Nanobody design against the UL24 homolog of equine herpesvirus 2

The target is the protein UL24 homolog from equine herpesvirus 2, with this sequence: MALNFKADTSALSRLPTKRKLAGQKAHLEMYRKLAKYSSVGHLLKFLAIDHPCPTRCQLKIFFEVCLGNRIADCVILLSCGETRLCYIIELKTCMSDSPSMYNETRLCQRSQGLCQLSDALRFISFNAPAGRQKWHLVPHLIFKSQRGLKTIYTETPQFPTNIIHSSPDKLASFFFSRADREVSEKVHAPDAGGQEKMAAKRRLLVPKSKALRARRQRLIERNKKACFKSQEKRARR

The binder is a 115-residue nanobody that starts from this sequence: QLQLVESGGGLVQAGGSMRLSCAASRNIFFRTMGWHRQAPGKQRELVAKIFIELTLYADSVKGRFTISRDNTKNTVYLQMNSLKVEDTAVYYCAASRGKGEPAYWGQGTQVTVSS

The site combines a target loop running from A48 to P54, strand residues such as T83, L85, H136 and V138, and a loop carrying T156, Q158 and N162. At the start, the nanobody's CDR2 lies against the first loop and the strands, CDR1 reaches across to the second loop, and CDR3 touches target A48 and T151. Numbering is sequential along each chain and follows no antibody scheme. All structures are predicted, and every binding outcome is computed from them rather than measured.

Each mutant is compared with its parent, the best design so far, and every replacement is in the nanobody.

The prediction for K49L/I50L/I52N/K99Q is a setback. In the parent, K49 forms a salt bridge with target D50, and I52 rests against target L85 and H136. The mutant docks differently, with L49 on target M101 and Y102 and Q99 hydrogen-bonded to target N103. Losing both a charge pair and a hydrophobic contact may release the original pose.

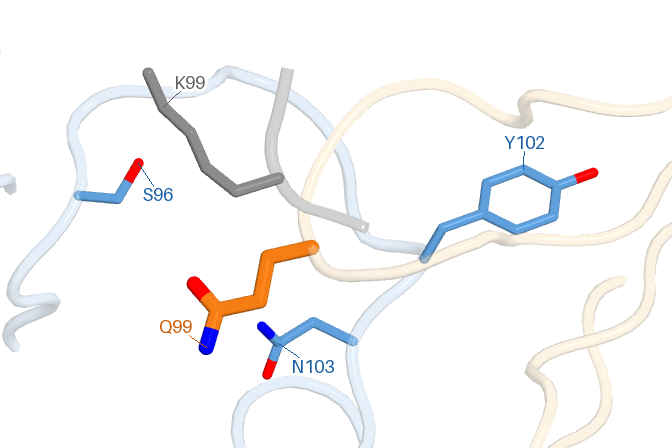
K99Q is shown with the old binder laid onto the new pose, the old side chain gray, the new one orange and target S96, Y102 and N103 blue. Throughout, dashed lines are the polar contacts of just the one model drawn; the discussion ignores those that don't recur across predictions.

The thing to know about F51M/T55P/L56M is that it greatly weakens the predicted interaction. The parent's F51 sits against target H51 and L85, and its L56 against target P52. The mutant cannot be placed reliably. Flexible methionines may fit these surfaces less well, or proline may distort CDR2.

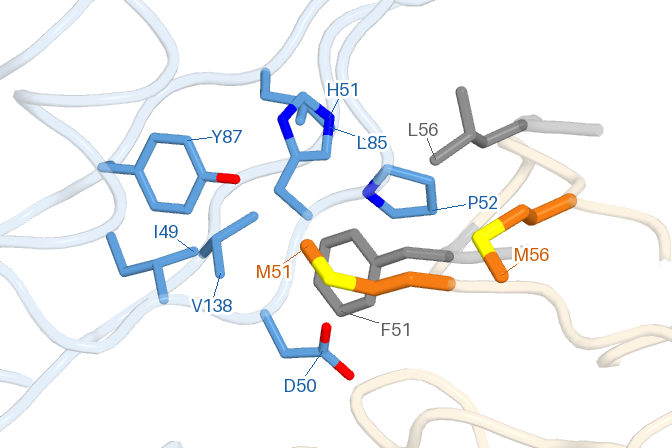
F51M and L56M appear with target I49, D50, H51, P52 and L85.

The K49M/I52L/E53T/L56F mutant, set against the parent, is predicted to be a far weaker binder. No dependable pose emerges. It removes the charges behind two salt bridges, K49 to target D50 and E53 to target K134, a plausible cost that cannot be separated from the other two replacements.

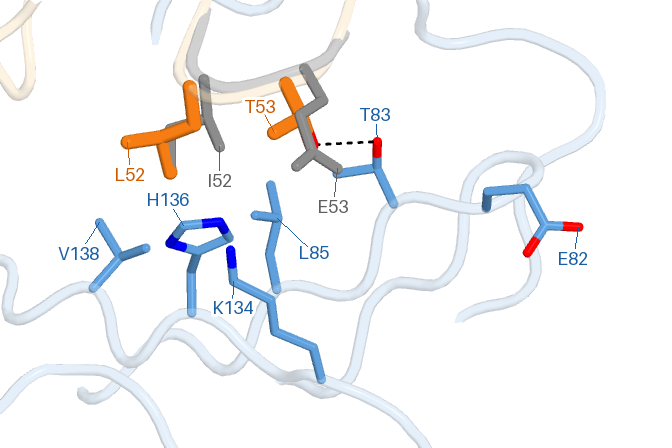
I52L and E53T appear with target T83, L85, K134 and H136.

The F29L/K99V mutant is modelled as a better binder than the parent. In CDR3, K99 lies against target A48 and T151, whereas V99 meets target I49 and H140, and its backbone hydrogen-bonds to target T156 and the backbone of D50. In CDR1, L29 only grazes target Q158 and N162, where the phenylalanine made firmer contact. The gain therefore seems to come from seating a nonpolar side chain at position 99. Both replacements carry forward.

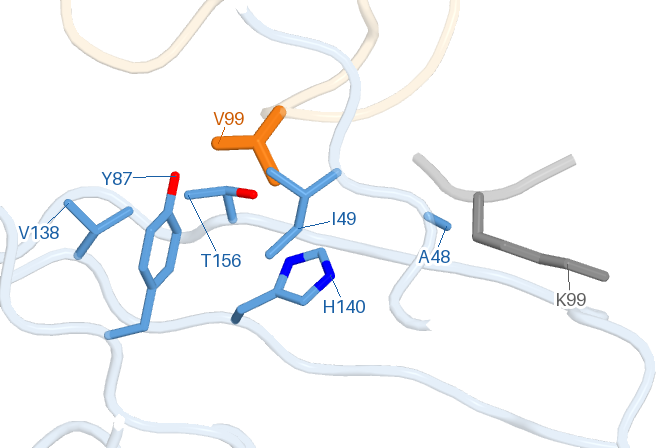
K99V appears with target A48, I49, H140 and T156, the old binder laid onto the new pose.

As a result of L29D/E53Y/L54S, predicted affinity falls sharply. The parent's E53 hydrogen-bonds to target T83 and pairs with K134, while its L54 covers target P52, P54 and T83. The mutant's placement is uncertain, but a small polar serine is probably a poor substitute for leucine against two proline rings.

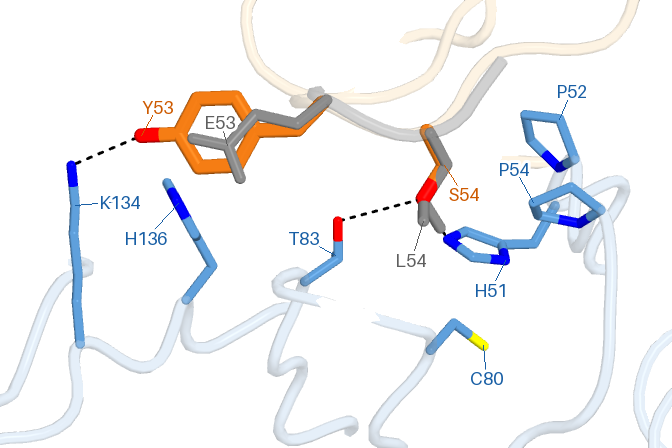
L54S and E53Y appear with target P52, P54, T83 and K134.

In summary, N27F/K49E/I50M is a probable setback in the prediction. F27 still touches target Q158 but lacks the asparagine's hydrogen bond, and position 50 remains marginal. E49 keeps contact with target P52 while losing the salt bridge to D50, and placing one acid near another may add repulsion.

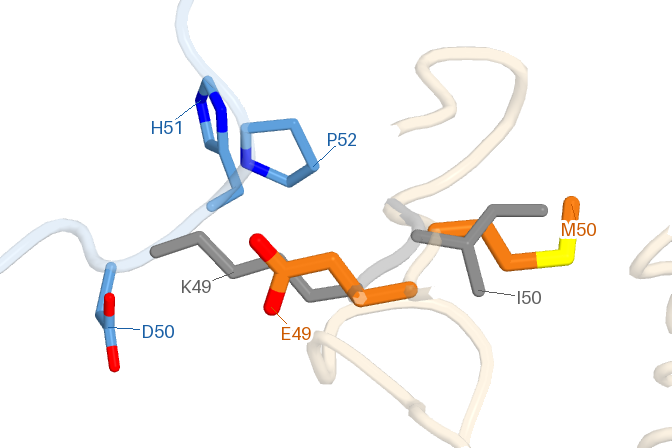
K49E and I50M appear with target D50, H51 and P52.

T32V/E101Y leaves the predicted interaction about where it is. In CDR1, V32 gives up the threonine's hydrogen bond to the backbone of target D50 but adds contact with H51. In CDR3, Y101 touches target A48 as well as D50. Elsewhere, K49 gains a hydrogen bond to the target D50 backbone and E53 loses its salt bridge. These trades appear to balance, and the parent stays.

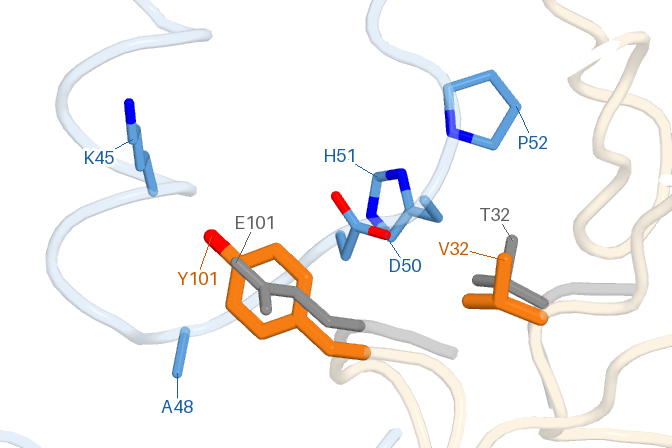
T32V and E101Y appear with target A48, D50 and H51.

Set against the parent, F30L/T32V/I52L/R97Q is a stronger predicted binder. L30 only brushes target V138, T156, Q158 and N162, on which F30 rests. V32 moves from target D50 to H51, and K49 again takes up the hydrogen bond to the target D50 backbone. L52 keeps its predecessor's contact with target H136, and position 97 stays peripheral. The contacts do not readily explain the gain. All four replacements carry forward.

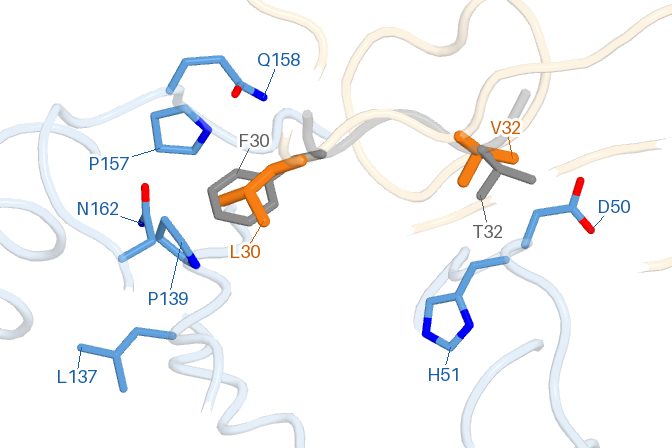
F30L and T32V appear with target D50, H51, P139, Q158 and N162.

The L29Y/V99L/E101Y mutant is computed to bind the target better than the parent. Where L29 has no steady partner, Y29 hydrogen-bonds to target H136 and lies against H136 and N162. L99 retains valine's contacts with target I49 and H140 and its backbone bond to D50. It loses the hydrogen bond to target T156 but now presses against Y87, V138 and T156, suggesting that the longer side chain fills a largely hydrophobic pocket more completely. Y101 firms up a marginal contact with target D50. Any of the three may contribute, and all enter the parent.

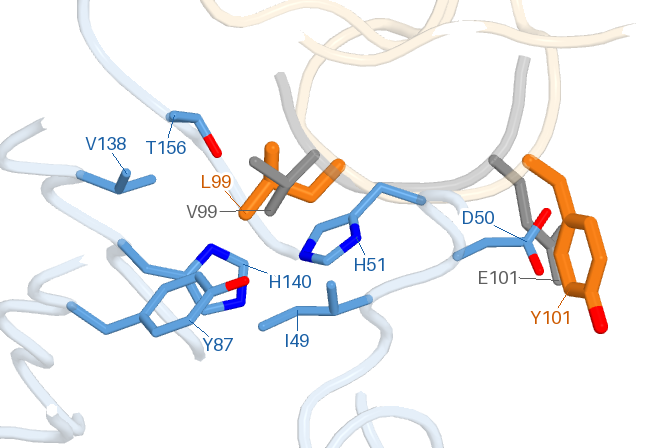
V99L and E101Y appear with target I49, D50, Y87, V138, H140 and T156.

With L30N/L56Y/G98S, predicted affinity decreases. N30 adds hydrogen bonds to target Q158 and the P157 backbone, S98 adds others to target T154 and T156, and Y56 stays on target P52. However, Y29 no longer rests on target H136, F51 leaves target L85, and L99 leaves target Y87. The new polar bonds, which compete with water, apparently do not repay the lost packing.

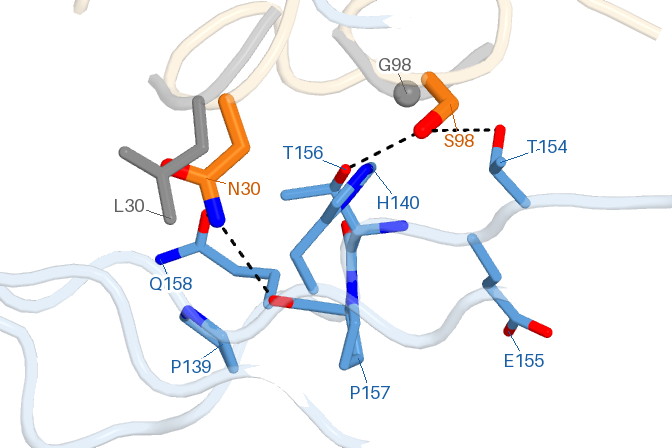
L30N and G98S appear with target T154, T156, P157 and Q158.

The computed verdict on E53T/L54T/L99E is a large setback. The parent uses E53 and L54 to hold target T83, P52 and P54, and L99 to occupy the pocket. The mutant has no trustworthy pose. Burying a carboxylate beside target I49 and V138 should be costly, though the two shortened CDR2 side chains may share the blame.

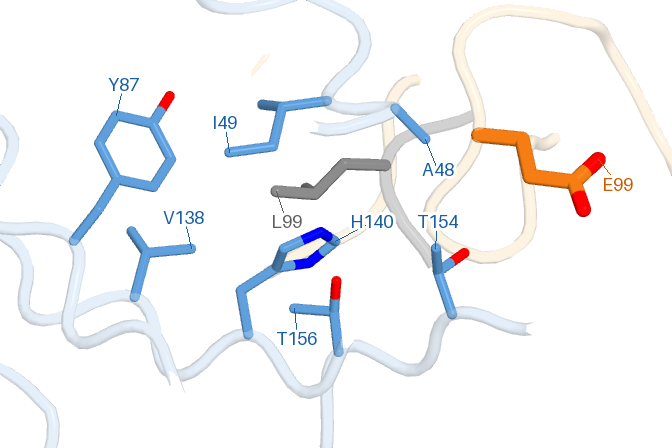
L99E appears with target I49, Y87, V138 and H140.

The main point about V32Y/Q97W is that it greatly weakens the modelled interaction. Y32 extends beyond valine's contact with target H51 to I49 and D50, and the backbone of W97 bonds to target T154. Meanwhile K49 loses its hold on target P52 and the D50 backbone, and Y29 its packing against target H136. The bulky rings may be displacing useful contacts.

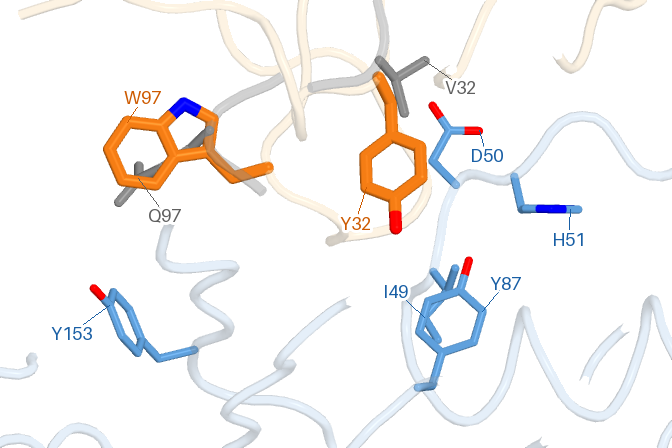
V32Y and Q97W appear with target I49, D50, H51, Y87 and Y153.

Compared with the parent, L30N/E53D/L56Y is expected to be a weaker binder. N30 again bonds to the backbone of target P157, and Y56 remains on target P52. The shorter D53 loses the hydrogen bond to target T83, and L99 loses contact with target Y87, V138 and H140, which suggests a less well seated CDR3.

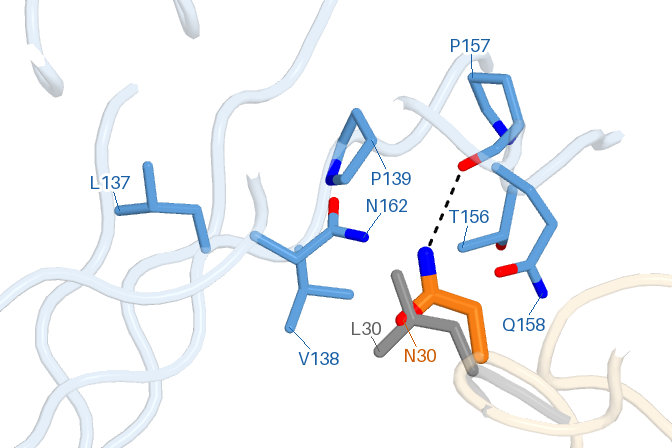
L30N appears with target V138, T156, P157 and Q158.

The Y29T/L30Y mutant is predicted to bind the target less well than the parent. Y30 takes over the contacts that Y29 makes with target H136 and N162, but T29 has no steady partner and the leucine's contact with target T156 is gone. L99 also loses target H140, despite regaining a backbone bond to T156. Shifting the tyrosine seems to leave one CDR1 position working in place of two.

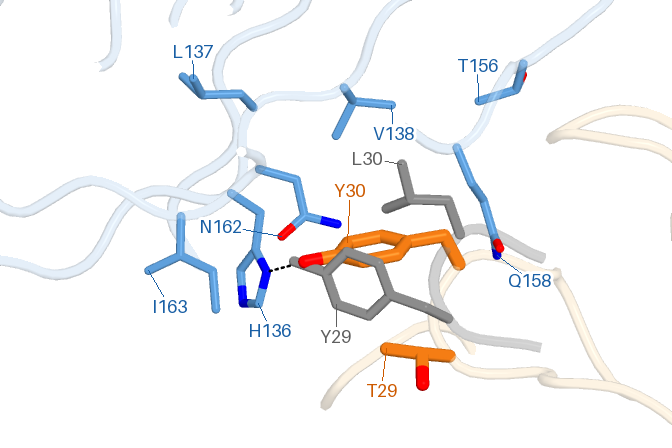
L30Y and Y29T appear with target H136, T156 and N162.

After N27H/G98S, predicted affinity holds. Position 27 only skims target Q158 with either side chain. S98 adds hydrogen bonds to target T154 and T156 that the glycine lacks, while L99 loses contact with target V138. The extra bonds bring no evident net gain, and the parent stays.

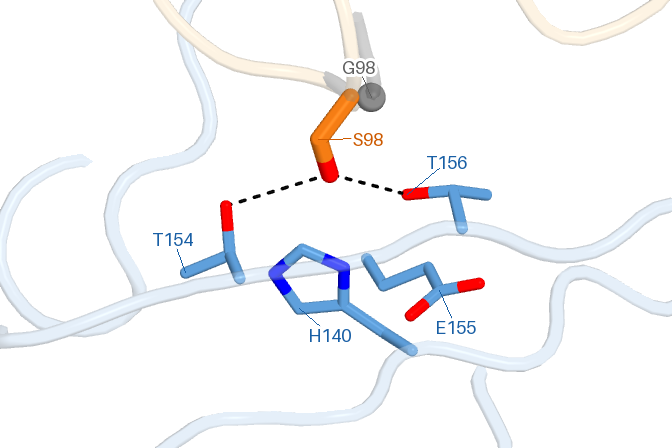
G98S appears with target H140, T154, E155 and T156.

The prediction for L30N/Y101G is a likely setback. N30 bonds to the target P157 backbone once more, while G101 has no ring to lay against target D50. Packing is also lost between Y29 and target H136, F51 and target L85, and L99 and target Y87, so the cost may be spread across all three CDRs.

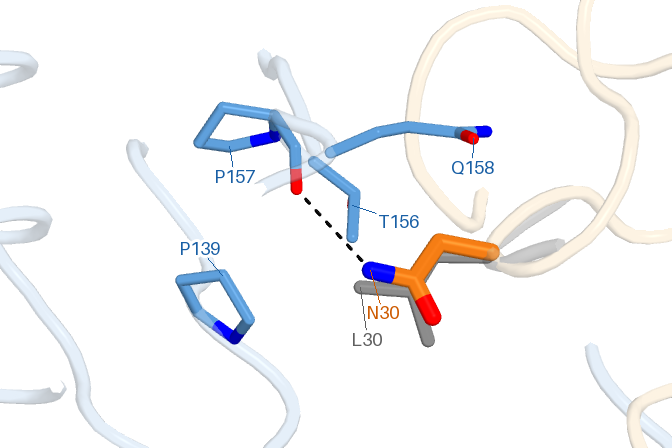
L30N appears with target P139, T156, P157 and Q158, the old binder laid onto the new pose.

Y29R/P102E leaves the computed interaction essentially unchanged. R29 hydrogen-bonds to target H136, as the tyrosine does, and also to N162, so a long side chain with a hydrogen-bonding tip appears to serve here. Position 102 has no steady contact before or after. The parent is kept.

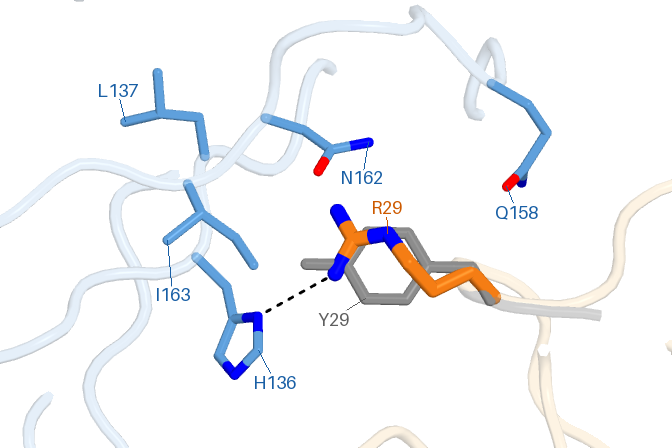
Y29R appears with target H136, Q158 and N162.

The S96R/G98S/G100A/P102E mutant, set against the parent, is a weaker predicted binder. R96 gains a salt bridge to target D50 and S98 bonds to target T154 and the A48 backbone, while A100 and E102 make little or no contact. However, L99 loses its backbone bond to target D50, K49 leaves target P52, and F51 leaves target L85. Since G98S and P102E each occur in a neutral mutant, S96R, G100A or the combination may be reshaping CDR3.

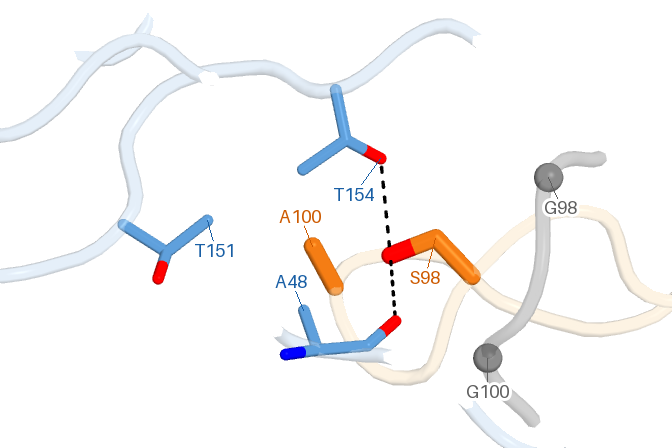
G98S and G100A appear with target A48, T151 and T154, the old binder laid onto the new pose.

The best design overall carries F29Y/F30L/T32V/I52L/R97Q/K99L/E101Y. It is predicted to bind far better than the start, and its interface is modelled with confidence. Its sequence is: QLQLVESGGGLVQAGGSMRLSCAASRNIYLRVMGWHRQAPGKQRELVAKIFLELTLYADSVKGRFTISRDNTKNTVYLQMNSLKVEDTAVYYCAASQGLGYPAYWGQGTQVTVSS

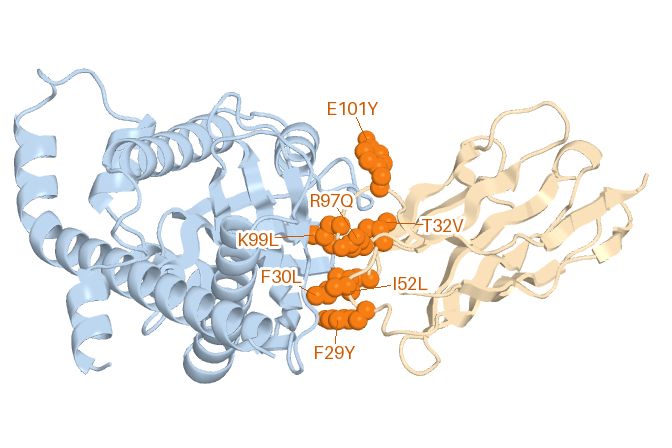
The whole final complex is shown with the target pale blue, the binder pale orange and the side chains that differ from the start as orange spheres.

The predictions favor an aliphatic side chain at binder position 99, with leucine reaching target I49, Y87, V138, H140 and T156 while its backbone pairs with that of D50. Around the same target loop, they favor a binder with lysine at 49 to pair with the acid, a compact residue such as valine at 32, and tyrosine at 101, although valine and tyrosine alone make a neutral pair. Position 29 suits tyrosine or arginine, either of which can hydrogen-bond to target H136, with leucine beside it at 30. CDR2 does best with F51, L52, L54 and L56 forming a hydrophobic face and E53 reaching target T83. Because every mutant combines replacements, these single-position preferences are inferences.

The predictions disfavor broad changes to CDR2, small polar residues at 54, an acid at 99, removal of the positive charge at 49, and large aromatics at 32 and 97 together. They also give no reward for extra hydrogen bonds gained at the expense of packing: every mutant with asparagine at 30 adds a bond, draws L99 away from target Y87, and is predicted to be worse or probably worse.